Scientist: The target is an Lrp/AsnC family transcriptional regulator from Alphaproteobacteria: MALVFVQFRCTPGQTYDVANAIWDREVVSELYSTSGDYDLIAKVYIPEDQDVGHYLSSRLFDIPGIQRTLTTMTFKAF

The starting binder is a nanobody, numbered sequentially along its chain: QVQLVESGGGVVQPGRSLRLSCAASGFTSGIKYLGWYRQAPGKQRELVASIYIESGIINYADSVKGRFTISRDNSKNTMYLQMNSLKPEDTAVYYCATRQFYGVRLAEYWGQGTQVTVSS

Structure prediction before any mutation:
């Protein structure tokens, strides 16, 4: 499994709807509310044989209310 | 202590009705989701009906649309599932679930479940 973190910027007033929808997709292991330029951060484990961009976009990025995403890839545990 | 308690399950004949209740206790304000799920023997748990609390959006599984109605008491943390025109295929353990953010982390809570059996 590859580990990535995904931050979501949500339409004002829709963060909880987006959080519920993300959770309902059953692909994130943890979901947090955040301050700053983004509203949510998710911890996602991705099968090693999957394209990260396609995996995330096909399962998460079609949710109404997502304005912007930032995916942080991990390379090596220290 | 957070608790969800389902009630109203039982054994009924096809075509009859049941009303399930889910009473939440030990929650502070801030519940963001209410949902009913079911699991039949040998099957995966599936969503039956849900309410996104902030927007009021209600969702139903296709298999129950027009027969089941989710509702809640606005003055209480109590959710209901009215189940009409019950079929043998509706036989399952029914669970209620809720969500809230504790600080920054989304947390999800489940009841113990209540059995619904539809048979002649």
């Amino acid at each position: 499994m590859a580990l990535v973190f995904v931050q979501f910027r949500c339409t004002p007033g829709q963060t909880y709807d987006v959080a519920n929808a993300i959770w309902d997709r059953e692909v994130v292991s943890e979901l947090y509310s955040t301050s700053g330029d983004y509203d949510l951060i998710a911890k996602v484990y991705i099968p090693e044989d999957q394209d990260v961009g396609h995996y995330l976009s096909s399962r998460l990025f079609d949710i109404p209310g997502i304005q912007r995403t930032l995916t942080t890839m991990t390379f090596k545990a220290f | 202590q957070v608790q969800l308690v389902e009630s109203g399950g039982g054994v009924v004949q096809p075509g009859r009705s049941l009303r399930l209740s889910c009473a939440a206790s030990g929650f502070t304000s801030g519940i963001k989701y209410l949902g009913w799920y079911r699991q039949a023997p040998g099957k995966q748990r599936e969503l039956v009906a849900s309410i996104y609390i902030e927007s009021g959006i209600i969702n139903y599984a296709d298999s129950v649309k027009g027969r089941f109605t989710i509702s809640r008491d606005n003055s209480k943390n109590t959710m209901y599932l009215q189940m009409n025109s019950l079929k043998p295929e509706d036989t399952a353990v029914y669970y209620c679930a809720t969500r809230q953010f504790y600080g920054v982390r989304l947390a999800e809570y489940w009841g113990q479940g209540t059995q619904v059996t539809v048979s002649s």

Colleague: Every structure and effect here is a computed prediction, with no lab measurement behind it.

Scientist: Take the binder's Lys32→Ala, in CDR1: good idea or bad idea for binding?

Colleague: Good idea; predicted affinity rises. Lysine rests against the target's Tyr16, and alanine gives that up while keeping the backbone hydrogen bond to target Asn20. The contacts don't explain the gain, though a long, charged side chain may suit this spot poorly. The variant becomes the incumbent, the best design so far and the base for further edits.

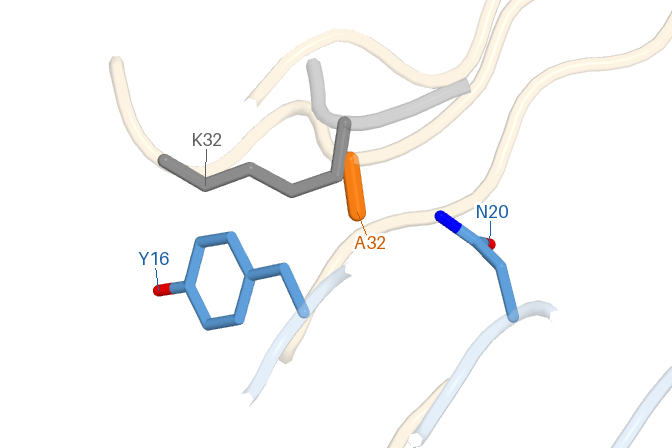
Lys32→Ala beside target Tyr16 and Asn20, with the old side chain gray, the new one orange and target residues blue. Here and below, any dashes link polar atoms that lie close in one sampled model; the discussion ignores those that don't recur across predictions.

Scientist: Does Arg99→Lys, in CDR3, favour binding or disfavour it?

Colleague: The prediction strongly disfavours it. Arginine hydrogen-bonds to the target's Asn20, lies against its Trp23 and forms a salt bridge with its Asp24. With lysine, the binder cannot be placed reliably. Positive charge alone seems insufficient without arginine's broad, flat hydrogen-bonding tip.

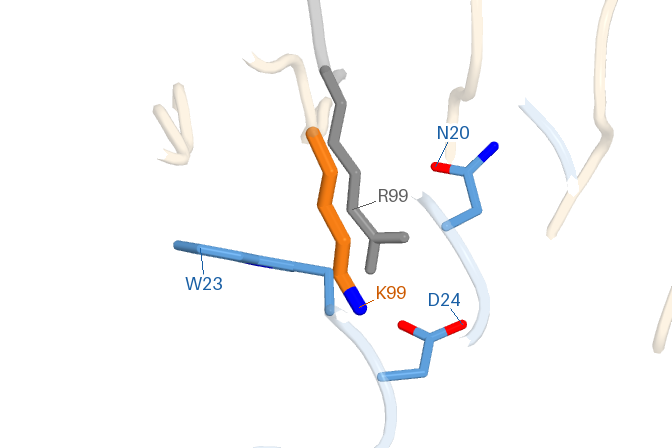
Arg99→Lys laid onto the earlier pose, with target Asn20, Trp23 and Asp24.

Scientist: Tell me if Tyr52→His, in CDR2, compromises binding.

Colleague: Yes, predicted binding is badly compromised. Tyrosine sits against the target's Asp17 and Asn20 and hydrogen-bonds to its Asp24. The histidine variant has no trustworthy bound arrangement; perhaps the shorter side chain cannot span those residues.

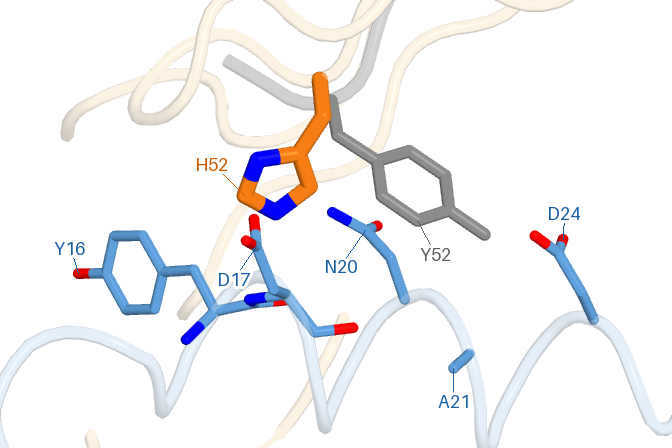
Tyr52→His laid onto the earlier pose, with target Asp17, Asn20 and Asp24.

Scientist: Is Arg105→Asn, in CDR3, an improvement or a regression over the incumbent?

Colleague: A large regression in modelled binding. Arginine lies along the target's strand residues Glu30 and Tyr32, and with asparagine the binder's placement becomes uncertain. A long, positive side chain plausibly suits that acidic and aromatic surface better.

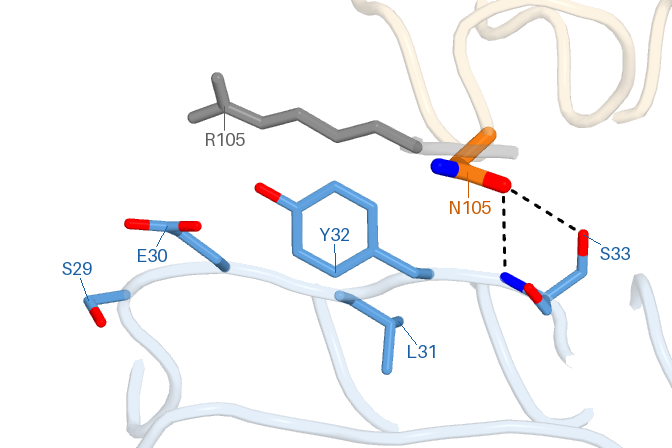
Arg105→Asn with target Glu30, Leu31 and Tyr32.

Scientist: Ala32→Ile, back in CDR1: good idea or bad?

Colleague: Good idea; predicted affinity rises sharply. Isoleucine keeps the backbone hydrogen bond to target Asn20 and adds packing against target Tyr16 and Asn20, probably filling space that alanine leaves empty. Elsewhere, binder Glu54 gains a hydrogen bond to the backbone of target Thr15, binder Phe101 meets target Tyr32, and binder Arg105 forms a salt bridge with target Glu30. This is the new incumbent.

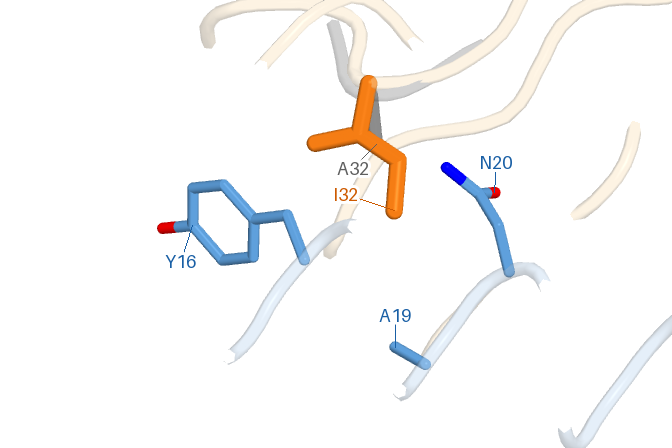
Ala32→Ile with target Tyr16, Ala19 and Asn20.

Scientist: Does Tyr52→Ile favour binding or disfavour it?

Colleague: It heavily disfavours it, as computed. Isoleucine still touches the target's Asp17 but loses tyrosine's contact with Asn20 and hydrogen bond to Asp24 on that same helix. Binder Glu54 also loses its bond to the backbone of target Asp17. Together with the histidine trial, this suggests the position needs both tyrosine's reach and its hydroxyl.

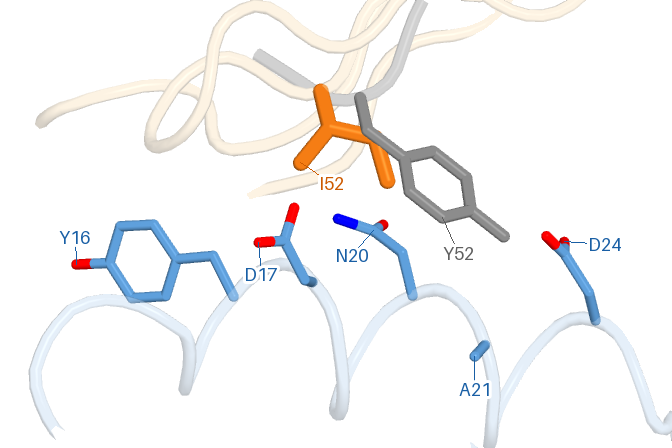
Tyr52→Ile with target Asp17, Asn20 and Asp24.

Scientist: Tell me if Arg99→Leu compromises binding.

Colleague: Yes, severely, according to the prediction, and no dependable complex emerges. Leucine might offer a greasy surface to target Trp23, but it cannot replace arginine's hydrogen bonds to the side chain and backbone of target Asn20, or the salt bridge to target Asp24.

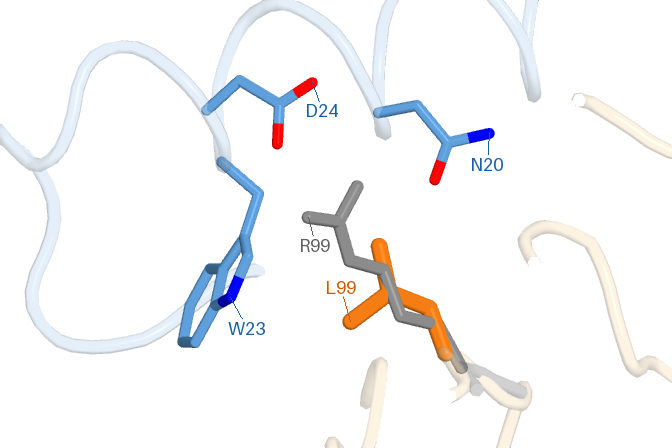
Arg99→Leu laid onto the earlier pose, with target Asn20, Trp23 and Asp24.

Scientist: Is Glu54→Asp, in CDR2, an improvement or a regression?

Colleague: Neither; its predicted binding is on par, so the incumbent stays. Glutamate touches target Gln14 and Tyr16 and hydrogen-bonds to the target backbone from Thr15 to Asp17, but sits near Asp17's like charge. Aspartate keeps only the Tyr16 contact. Lost bonds and relieved repulsion may roughly cancel.

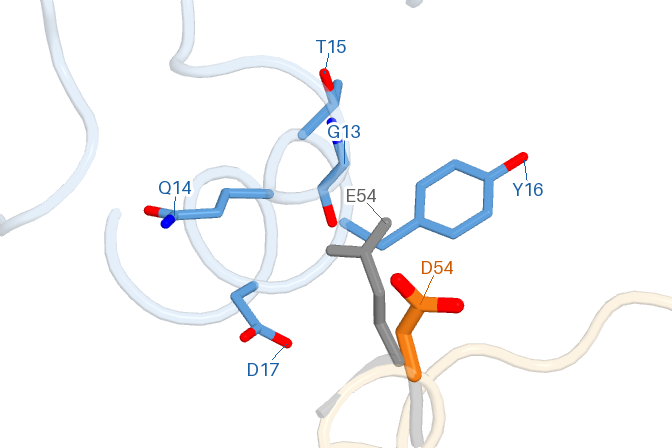
Glu54→Asp with target Gly13 through Asp17.

Scientist: And Arg105→Asn on the present incumbent, with binder Ile32: good idea or bad?

Colleague: Bad idea; predicted binding drops. Asparagine still leans on target Tyr32 but loses both the packing and the salt bridge with target Glu30. The penalty is smaller than before, possibly because Ile32 helps hold the binder in place.

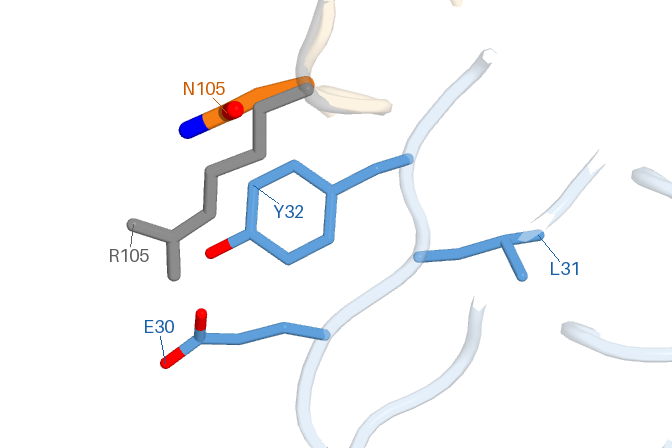
Arg105→Asn beside target Glu30, Leu31 and Tyr32.

Scientist: Does Phe101→Gln, in CDR3, favour binding or disfavour it?

Colleague: It is predicted to disfavour it greatly. The phenyl ring nestles among the target's Tyr16, Ala19, Tyr32 and Ser33, bridging helix and strand. Glutamine hydrogen-bonds to target Tyr16 and Ser33 but packs only against Tyr16. New polar bonds apparently cannot repay the loss of a well-seated hydrophobic ring.

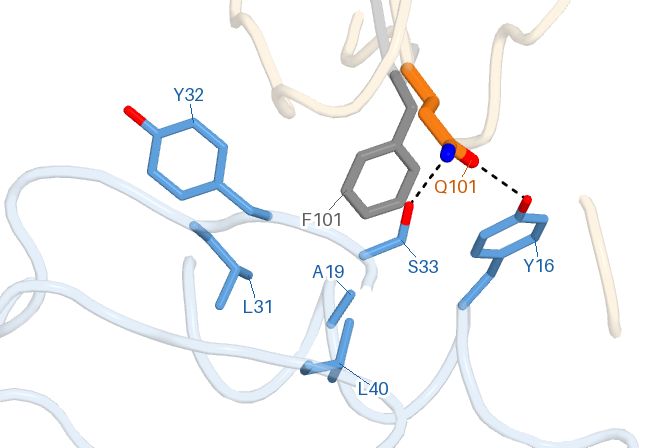
Phe101→Gln with target Tyr16, Ala19, Tyr32 and Ser33.

Scientist: Tell me if Val104→Gly, also in CDR3, compromises binding.

Colleague: It doesn't; it strengthens predicted binding, and this variant becomes the incumbent. Both residues bond backbone to backbone with target Ser33. Binder Tyr52 gains contact with target Ala21, while binder Arg99 loses its bond to the backbone of target Asn20 and binder Arg105 its salt bridge with target Glu30. Those shifts don't clearly explain the gain; glycine's flexibility may let the loop settle more comfortably.

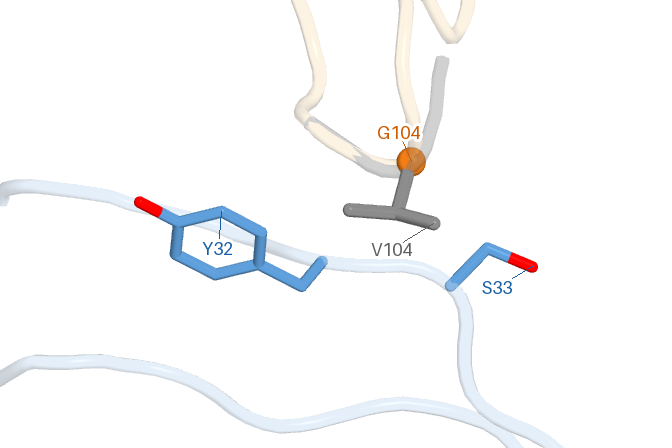
Val104→Gly with target Tyr32 and Ser33.

Scientist: Is the binder's Ile32→Leu an improvement or a regression over that incumbent?

Colleague: Neither; modelled binding is level, and isoleucine stays. Leucine makes the same contacts with target Tyr16 and Asn20, so the exact branching seems unimportant. Binder Arg105 regains its salt bridge, while binder Glu54 loses its bond to the backbone of target Thr15.

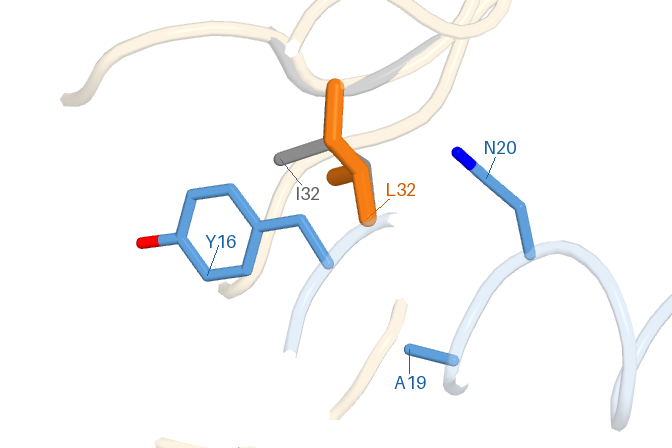
Ile32→Leu with target Tyr16, Ala19 and Asn20.

Scientist: Ile57→Thr, in CDR2: good idea or bad?

Colleague: Neither, really. Predicted binding holds steady, and the edit is not kept. Both side chains only graze target Asp17, so a change in polarity here probably has little to act on.

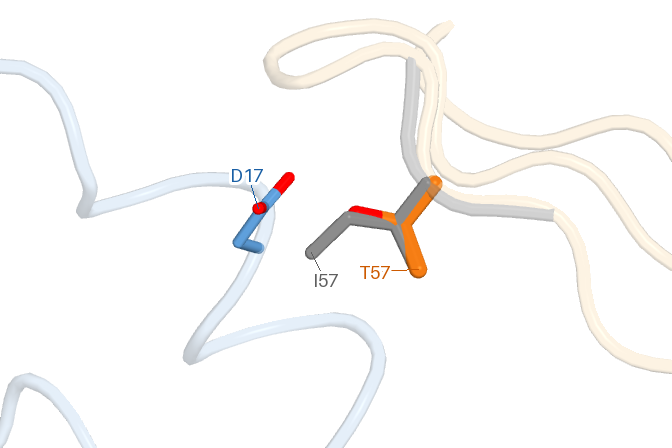
Ile57→Thr with target Asp17.

Scientist: Does Glu54→Asn favour binding or disfavour it?

Colleague: Neither, it seems from the prediction, so glutamate stays. Asparagine remains against target Tyr16, removes the like charge and trades glutamate's hydrogen bonds for bonding to the backbone of target Gly13. Other shifts may offset each other: binder Arg99 and Arg105 recover their lost bonds, while binder Tyr52 leaves target Ala21 and binder Ser55 loses its backbone bond to target Asp17.

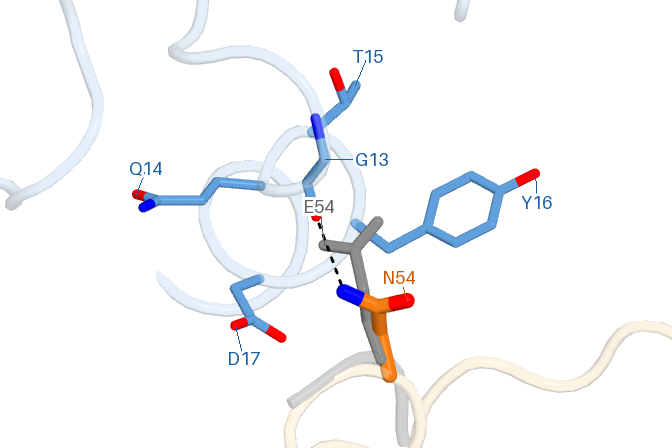
Glu54→Asn with target Gly13 through Asp17.

Scientist: Tell me if the binder's Ile32→Tyr compromises binding.

Colleague: Yes, expected binding falls steeply. Tyrosine keeps isoleucine's contacts with target Tyr16 and Asn20, and binder Arg105 regains its salt bridge. In CDR2, however, Tyr52, Glu54 and Ser55 lose contacts with target Ala21, Thr15 and Asp17, respectively. The bulky ring may crowd the interface, but similar losses are tolerated in other trials, so the contacts don't fully explain the fall.

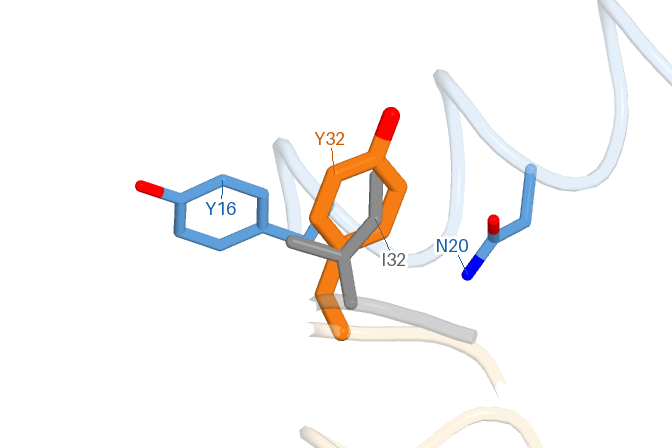
Ile32→Tyr with target Tyr16 and Asn20.

Scientist: In terms of binding, is Ile32→Val an improvement or a regression?

Colleague: Neither; it is predicted to match the incumbent, which stands. Valine keeps the contact with target Tyr16 and the backbone bond to target Asn20, though it no longer packs against the latter, and binder Tyr52 slips off target Ala21. A compact hydrophobic group against Tyr16 appears to be enough.

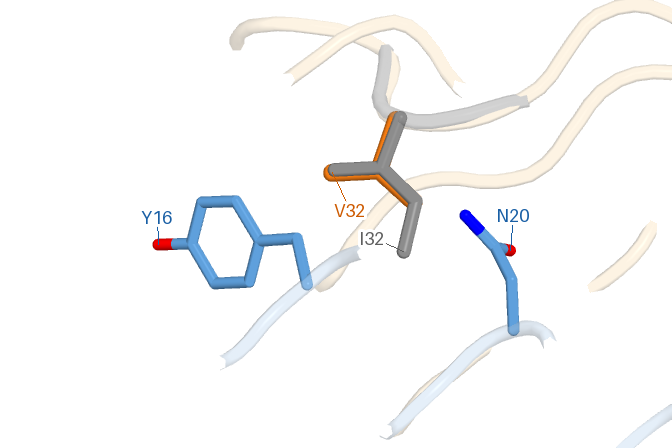
Ile32→Val with target Tyr16 and Asn20.

Scientist: Glu54→Arg, reversing the charge: good idea or bad?

Colleague: Neither; computed binding holds steady. Of glutamate's contacts, arginine keeps only the packing against target Tyr16, and it forms no salt bridge with target Asp17. Binder Arg99 regains its bond to the backbone of target Asn20, while binder Tyr52 and Ser55 lose the same contacts as with asparagine. Charge seems to matter little here, and the incumbent stays.

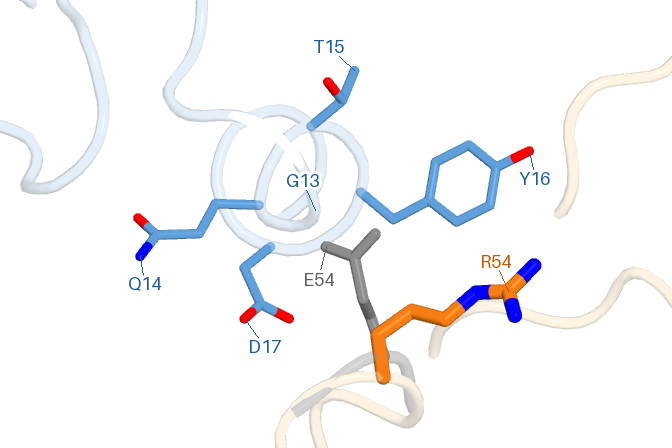
Glu54→Arg with target Gly13 through Asp17.

Scientist: Which design ranks best overall?

Colleague: The one carrying Lys32→Ile + Val104→Gly relative to the start. It is predicted to bind far better, with a confidently modelled interface: QVQLVESGGGVVQPGRSLRLSCAASGFTSGIIYLGWYRQAPGKQRELVASIYIESGIINYADSVKGRFTISRDNSKNTMYLQMNSLKPEDTAVYYCATRQFYGGRLAEYWGQGTQVTVSS

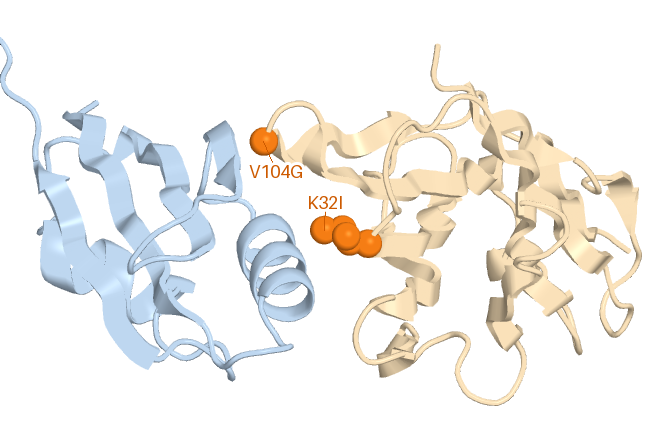
The whole final complex, with the target pale blue, the binder pale orange and the changes Lys32→Ile + Val104→Gly as orange spheres.

Scientist: So what does this target want from a binder?

Colleague: Along the target's helix, the predictions favour binder Tyr52 and Arg99, both reaching target Asn20 and Asp24, and a medium-sized aliphatic residue at binder position 32 against target Tyr16. Isoleucine, leucine and valine all serve. They also favour the ring of binder Phe101 between helix and strand.

Along the strand, they favour glycine at binder position 104, bonded to the backbone of target Ser33, and the long, positive binder Arg105 over target Glu30 and Tyr32. Binder Leu106 pairs with the backbone of target Leu31, binder Glu108 bonds to target Trp23, and binder Tyr33 touches target Asn20, though no trial tests them.

Binder positions 54 and 57 tolerate the edits tried. The predictions argue against lysine, alanine or tyrosine at binder position 32, and against shortening Tyr52 or Arg105, making Phe101 polar or replacing Arg99, even with lysine.